Target, bacterial cytochrome c6: MNRMIRIGVAATLALSASVAMAQAGADTYKSKCAMCHGADGLAQTGAGKAMKVPSVKDFKPGDDLIAITTDGKGKMPSYKGKLTDPQIKEVVSYLKSLGK

Starting antibody Fv, with each chain numbered sequentially: VH: QVQLQESGPGLVAPSQSLSITCTVSGFSLTSYDVNWVRQPPGKGLEWLGMIDYEGDTDYNSALKSRLSISKDNSKSQVFLKMNSLHTDDTARYYCARSRNPGIDYWGQGTTLTVSS VL: DIVLTQSPASLSASVGETVTITCRASGNVYFFLAWYQQKQGKSPQLLVYYASNLADGVPSRFSGSGSGTQYSLKINSLQPDDFGSYYCQHSSHDTSTFGGGTKLEIK

Predicted complex (target, then binder):
């Protein structure tokens, strides 16, 4: 009983933490990124088309997405000082998941 | 230290061409965009065009037929050419850096006078 | 092309007052709007980019806001050093344009 309860509780807590981390990246993406990149990462929004934002499926291999998000590039604004380094990592991870 | 320095002819006759060189230091032209902006005496700012970090250009629609922007990354130089000058082209001409949606460093500008 | 209309074209205010300058775009610029200050005889200097982000070294009494086609620059607690001209600029499309400018004079 105690081992099965502990295992069940640990699995539940681990699943809840994973959902919370994925939701944090999704929330940041929705609020800061989706206007240009689209909710699906395909950049078919008004802003995405106007600025010719690439679809997540068309990103160049080897691009440093964390550095691009941190420092900006072209029409992509810098998020240095606006998002923390962990927030940038979370949102880039979420964006990459949209391209799978 | 980020710096941009414009160098141009100063005085040019109408119908001739303008060439201005922007020499940059403290950053790479492969990492930043360069904009050209002019300001007629006592008037506002007018965007002329830009060359991006990859070498692609965009131009002011009203002036596009007379403008050409190019660069030499290895020499850290950006070039503005403008053909068929009018007296209305009299202005201070700036080159200015951007990487974000904003232009963060400006040259001092160089004055062009178009006069007979 | 997007046309930016600034208002007012000129304004006078006293030290310590708060002023607001507006920039109206003829089409959506999607927060890709910047504000510049130009003092007499000097090159422009970036104040705000992406509608509301303060550039490095800009005092916190400056703030930008807006969305879509309507944007504002607010200057709280005016200082003598704040007089000069102010310009908005969009960079949301292939081309870019500046507003006509606002001349701020200190009474």
């Amino acid at each position: 009983m105690n081992r099965m309860i502990r295992i069940g509780v640990a699995a539940t807590l681990a699943l809840s933490a994973s959902v919370a981390m994925a939701q944090a990246g999704a929330d940041t993406y929705k609020s800061k990124c989706a206007m240009c990149h689209g909710a699906d990462g395909l950049a078919q929004t008004g802003a995405g088309k106007a600025m010719k934002v690439p679809s997540v499926k068309d990103f160049k291999p080897g691009d440093d997405l964390i550095a691009i998000t941190t420092d900006g590039k072209g029409k992509m604004p810098s998020y240095k000082g606006k998002l923390t380094d962990p927030q940038i990592k979370e949102v880039v991870s979420y964006l990459k998941s949209l391209g799978k | 230290q980020v710096q941009l320095q414009e160098s141009g002819p100063g005085l040019v006759a109408p119908s001739q061409s303008l060439s201005i060189t922007c020499t940059v230091s403290g950053f790479s032209l492969t990492s930043y965009d360069v904009n050209w902006v002019r300001q007629p005496p006592g008037k506002g700012l007018e965007w002329l065009g830009m060359i991006d970090y990859e070498g692609d250009t965009d131009y002011n629609s009203a002036l596009k037929s007379r403008l050409s922007i190019s660069k030499d990354n290895s020499k850290s130089q950006v070039f503005l050419k403008m053909n068929s000058l009018h007296t209305d082209d009299t202005a201070r001409y700036y080159c200015a850096r951007s990487r974000n949606p904003g232009i963060d460093y400006w040259g001092q500008g160089t004055t062009l006078t178009v006069s007979s | 092309d997007i046309v930016l209309t600034q208002s007012p074209a000129s304004l006078s205010a006293s030290v310590g007052e708060t002023v607001t300058i507006t920039c109206r775009a003829s089409g959506n610029v999607y927060f890709f709007l910047a504000w510049y200050q130009q003092k007499q005889g000097k090159s422009p200097q970036l104040l705000v980019y992406y509608a509301s982000n303060l550039a490095d070294g800009v005092p916190s009494r400056f703030s930008g806001s807006g969305s879509g086609t309507q944007y504002s620059l607010k200057i709280n607690s005016l200082q003598p050093d704040d007089f000069g001209s102010y310009y908005c600029q969009h960079s949301s499309h292939d081309t870019s344009t500046f507003g006509g400018g606002t001349k701020l004079e200190i009474k």

All structures and binding outcomes here are computed, not measured.

## Round 1

Do heavy-chain R99S and light-chain D94K leave predicted binding better or worse than the starting design's?

Prediction: Far worse. Arg99 hydrogen-bonds to the backbone of target Gly72 and Gly74, and Asp94 forms a salt bridge with target Lys52. The variant has no reliable pose. Placing lysine opposite lysine may cause repulsion, but either change could be responsible.

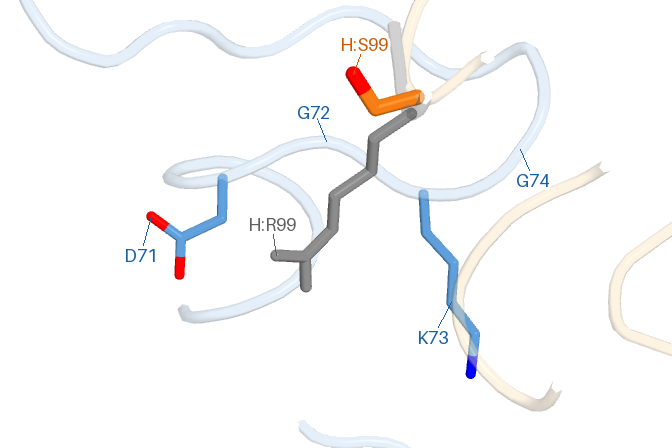
Heavy-chain R99S by target Gly72 and Gly74, with the old side chain gray, the new orange and the target blue. In every panel, a dashed line is a polar contact in that particular model; the text goes by what most predictions agree on, which may be fewer bonds.

## Round 2

What's the verdict on heavy-chain D33S with light-chain D94V?

Prediction: Unfavourable, with much weaker binding. Again, no convincing pose emerges. Asp33 only grazes target Gly74, so the likelier cost is that valine cannot pair with target Lys52. The starting design remains the working design.

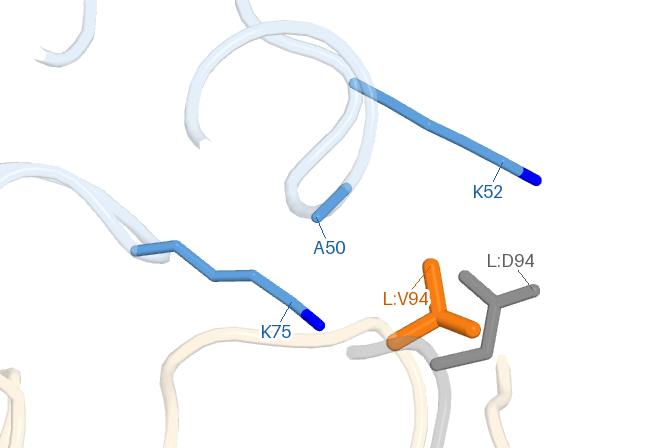
Light-chain D94V near target Ala50, Lys52 and Lys75.

## Round 3

True or false: heavy-chain Y53W with R99Y weakens predicted binding.

Prediction: True, by a lot. Tyr53 rests against target Lys73, beside the backbone that Arg99 holds. Two bulky replacements may crowd this loop, though the new pose is too uncertain to tell.

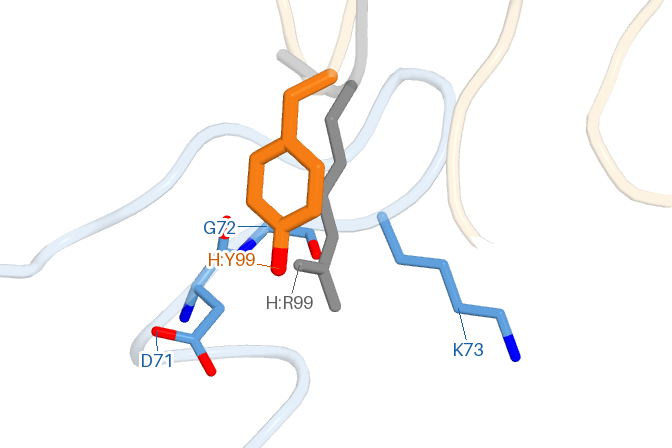
Heavy-chain R99Y laid onto the earlier pose, near target Asp71, Gly72 and Lys73.

## Round 4

What is the expected effect of light-chain F32Y?

Prediction: Little effect, so it is not kept. Phe32 packs against target Cys36, Met51 and Lys75. Tyrosine gives up Cys36 but adds a hydrogen bond to the Lys75 backbone, while heavy-chain Asn100 loses its bond to target Ser78. The gain and losses seem to cancel.

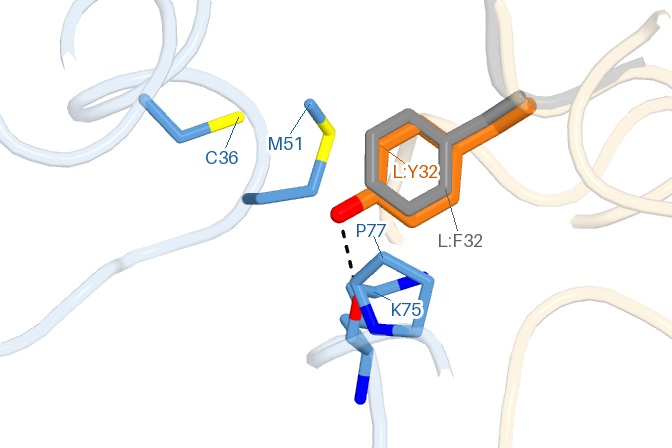
Light-chain F32Y among target Cys36, Met51 and Lys75.

## Round 5

Is heavy-chain S98L with P101L predicted to strengthen or weaken binding?

Prediction: Strengthen it, and this becomes the working design. Both changes lie in CDR-H3. Leu101 packs against target Lys75, whereas proline lay on Pro77, and Leu98 brushes Lys75 where serine had no steady contact. Leucine plausibly suits the lysine's hydrocarbon stem.

The pose also shifts. Heavy-chain Asp33 now forms a salt bridge with target Lys75 and packs on Gly74, and heavy-chain Ser31 gains a backbone hydrogen bond with Gly74. Light-chain Asn53 leaves target Lys82.

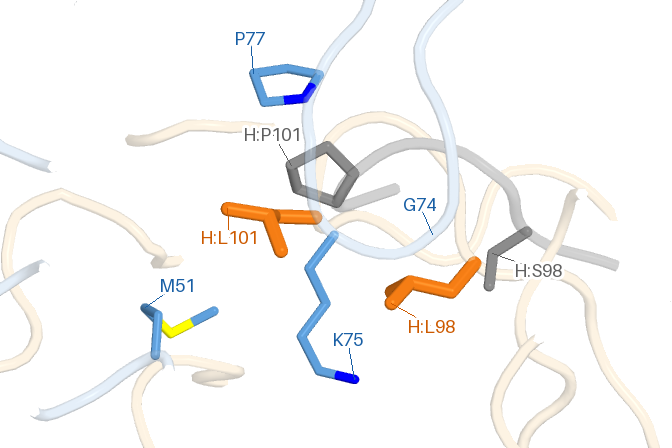
Heavy-chain P101L and S98L near target Gly74, Lys75 and Pro77.

## Round 6

Is light-chain F32L with S92L a predicted improvement or regression?

Prediction: Neither; it performs on par and is set aside. Phe32 covers target Met35, Cys36, Ala47 and Met51, but the smaller leucine reaches only Met51. Leu92, like serine, makes only glancing contact. New hydrogen bonds from light-chain His93 to the backbone of target Ala50 and Met51 may compensate.

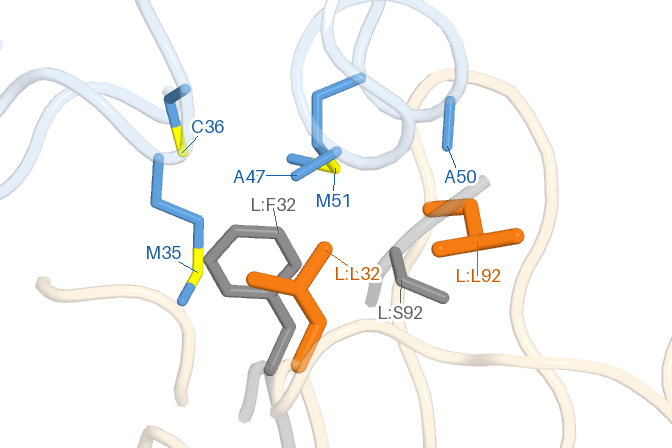
Light-chain F32L and S92L near target Met35, Cys36, Ala50 and Met51.

## Round 7

Do heavy-chain L101Y and light-chain F32W leave predicted binding better or worse?

Prediction: Far worse. Leu101 sits against target Lys75, and Phe32 against the hydrophobic patch around target Met51. With both enlarged, no dependable pose is found, perhaps because one or both rings lack room.

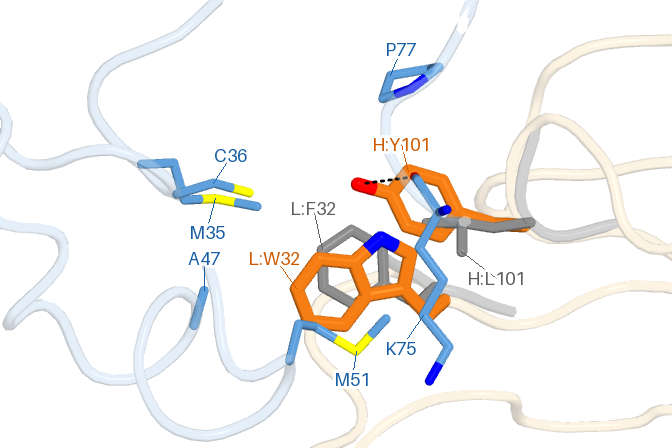
Light-chain F32W and heavy-chain L101Y near target Met35, Met51 and Lys75.

## Round 8

What's the verdict on heavy-chain T57A with light-chain H93A?

Prediction: Favourable; binding improves and both changes are kept. His93, in CDR-L3, packs only on target Ala50. Alanine packs on target Met51 and Lys52, and its backbone hydrogen-bonds with Ala50 and Lys75, suggesting that the loop can settle closer. Heavy-chain Met50 also gains target Lys75, and light-chain Tyr50 gains Pro77. Heavy-chain position 57 has no steady contact before or after, so H93A is the likelier contributor, though it is not tested alone.

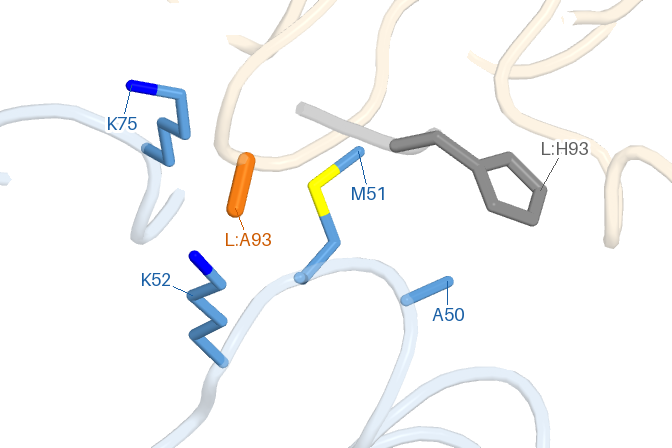
Light-chain H93A, with the old binder laid onto the new pose, by target Ala50, Met51, Lys52 and Lys75.

## Round 9

True or false: heavy-chain R99H weakens predicted binding.

Prediction: False; binding strengthens, and His99 joins the working design. Arg99 by now hydrogen-bonds to target Ser78, whereas histidine merely skims Asp71 and Ser78. Light-chain Tyr49 gains a hydrogen bond to target Lys82, light-chain Tyr50 moves from target Pro77 to Met35, and heavy-chain Asn100 stops packing on Pro77. Histidine's own contacts don't explain the gain, which may come from these adjustments.

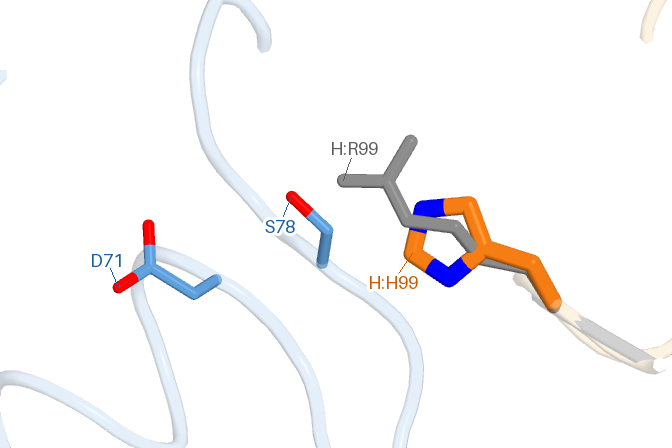
Heavy-chain R99H beside target Asp71 and Ser78.

## Round 10

What is the expected effect of light-chain F32H with A93V?

Prediction: Greatly diminished binding. The more polar His32 keeps target Met51 but loses Cys36 and Ala47. Val93 adds packing on target Lys75 yet loses the backbone bond with Ala50, possibly because its branched side chain holds the loop away. Light-chain Tyr50 also loses target Met35. Both changes are discarded.

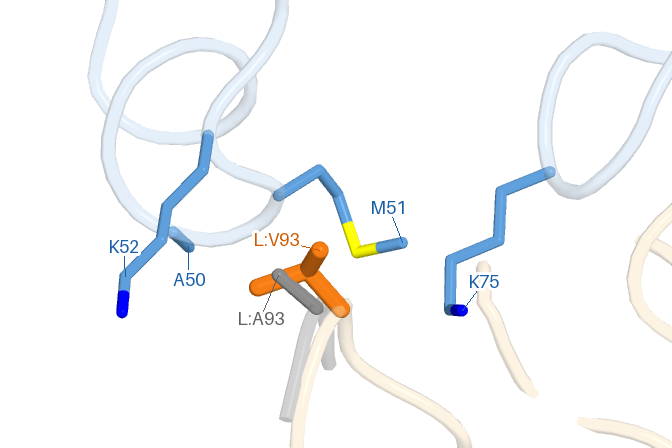
Light-chain A93V by target Ala50, Met51, Lys52 and Lys75.

## Round 11

Is heavy-chain D33E with L101N predicted to strengthen or weaken binding?

Prediction: Weaken it. The longer Glu33 keeps the salt bridge with target Lys75 but no longer packs on Gly74. Polar Asn101 leaves Lys75 and only grazes target Met51, and heavy-chain Met50 loses Lys75 too. New contacts with target Pro77 and a backbone bond from light-chain Ser92 to Lys75 apparently cannot replace that packing.

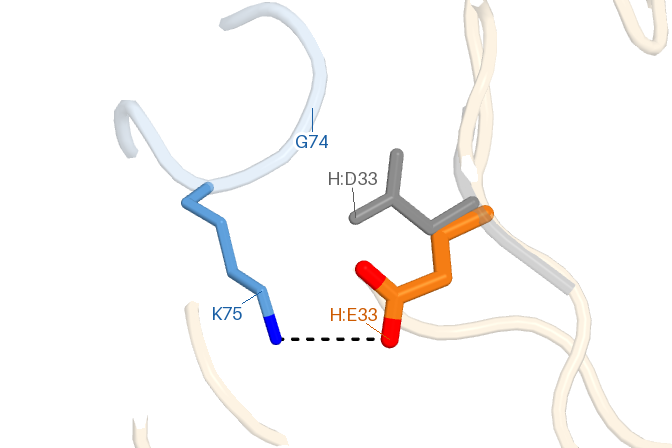
Heavy-chain D33E beside target Gly74 and Lys75.

## Round 12

Is heavy-chain L101E with light-chain Y49H a predicted improvement or regression?

Prediction: A regression. Despite its negative charge, Glu101 forms no salt bridge with target Lys75 and lies on Pro77 instead. At framework position 49, the shorter histidine loses tyrosine's hydrogen bond to target Lys82. Light-chain Tyr50 also leaves target Met35. Any of these losses could matter.

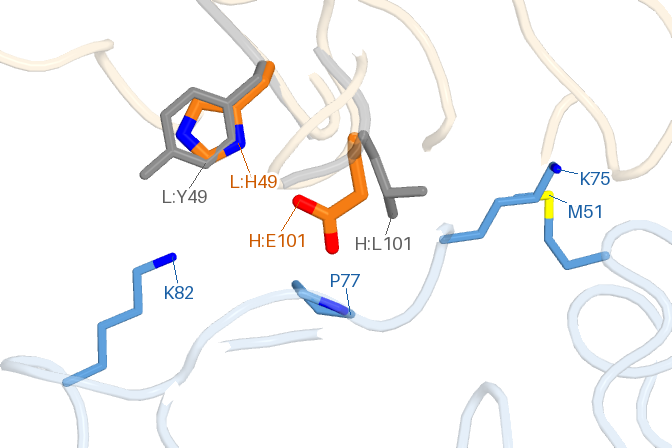
Heavy-chain L101E and light-chain Y49H near target Lys75, Pro77 and Lys82.

## Round 13

Does heavy-chain Y53F leave predicted binding better or worse?

Prediction: Neither; it looks about equal, and tyrosine stays. Both rings pack against target Lys73 and Gly74, so the hydroxyl appears dispensable at this CDR-H2 position.

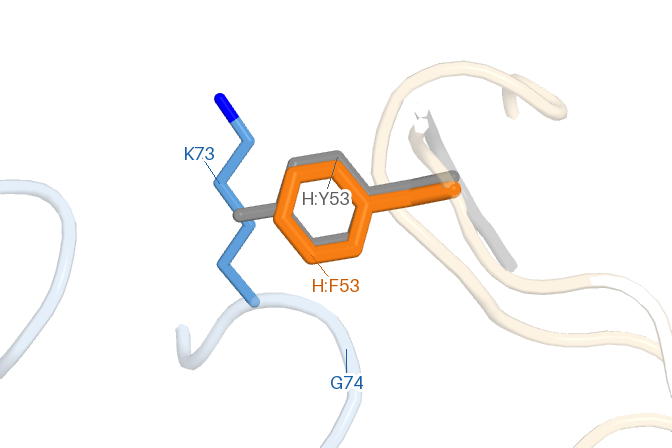
Heavy-chain Y53F against target Lys73 and Gly74.

## Round 14

What's the verdict on heavy-chain N100R with light-chain S92M?

Prediction: Unfavourable, with much weaker binding. Asn100 hydrogen-bonds to the backbone of target Ser78, while arginine only packs there and brings positive charge to a lysine-rich surface. Met92 packs more firmly than serine on target Ala50 and Met51, but light-chain Tyr49 loses its bond to target Lys82. The lost hydrogen bonds probably outweigh the packing.

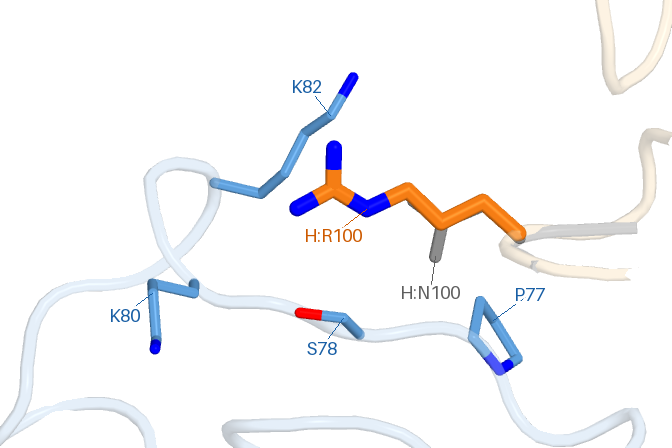
Heavy-chain N100R near target Pro77, Ser78, Lys80 and Lys82.

## Round 15

True or false: heavy-chain N100Y weakens predicted binding.

Prediction: True, and sharply. Tyrosine lies on target Pro77 and Ser78 without asparagine's backbone hydrogen bond. Heavy-chain Leu98 gains packing on target Lys75, but heavy-chain Met50 and Asp33 lose theirs on Lys75 and Gly74, respectively. This single change suggests that position 100 needs a compact hydrogen-bonding side chain.

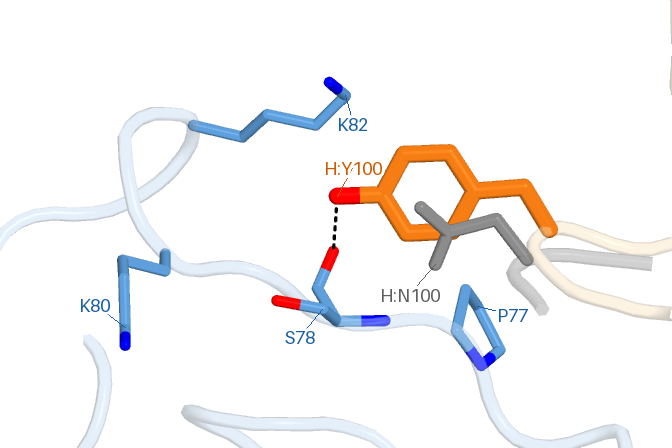
Heavy-chain N100Y near target Pro77, Ser78, Lys80 and Lys82.

## Round 16

What is the expected effect of light-chain F31Y with S92Q?

Prediction: Essentially none, so neither is kept. Tyr31 packs on target Met35 as phenylalanine does, and Gln92, like serine, only brushes target Ala50, Met51 and Lys75. The new polar groups find no hydrogen-bond partner on the target.

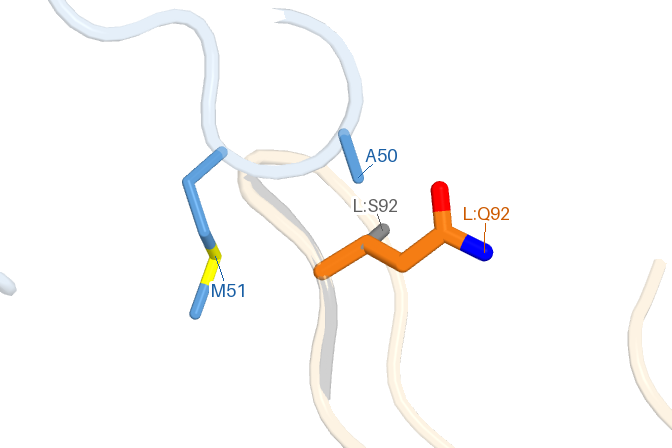
Light-chain S92Q near target Ala50 and Met51.

## The final design

The best design comes from round 9 and is predicted to bind far better than the start, with a confidently modelled interface. It carries heavy-chain T57A, S98L, R99H and P101L, and light-chain H93A.

Final sequence: VH: QVQLQESGPGLVAPSQSLSITCTVSGFSLTSYDVNWVRQPPGKGLEWLGMIDYEGDADYNSALKSRLSISKDNSKSQVFLKMNSLHTDDTARYYCARLHNLGIDYWGQGTTLTVSS VL: DIVLTQSPASLSASVGETVTITCRASGNVYFFLAWYQQKQGKSPQLLVYYASNLADGVPSRFSGSGSGTQYSLKINSLQPDDFGSYYCQHSSADTSTFGGGTKLEIK

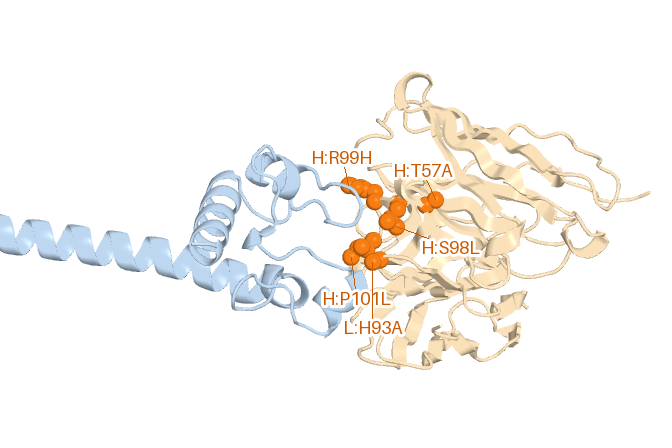
The final complex, with the target pale blue, the binder pale orange and changed side chains as orange spheres.

## What the target wants

The predictions favor surrounding target Lys75, with heavy-chain Asp33 at its charge and heavy-chain Leu101 and Met50 packed against it. Nearby, they favor a tyrosine or phenylalanine ring at heavy-chain 53, histidine over arginine at 99, and asparagine at 100 to bond with the target Ser78 backbone.

On the light chain, they favor aromatic Tyr30, Phe31, Phe32 and Tyr50 over the target's helical patch around Met35, Ala47 and Met51, with a small residue at 93 to allow backbone hydrogen bonds. The target's other lysines pair with acidic or polar partners: Lys52 with light-chain Asp94, Lys60 with heavy-chain Glu54, and Lys82 with light-chain Tyr49.

The clearest thing to avoid is bulk at heavy-chain 100. On the weaker evidence of paired changes, the predictions also disfavor losing the acid at light-chain 94, polar or aromatic residues at heavy-chain 101, tryptophan or histidine at light-chain 32, and valine at light-chain 93.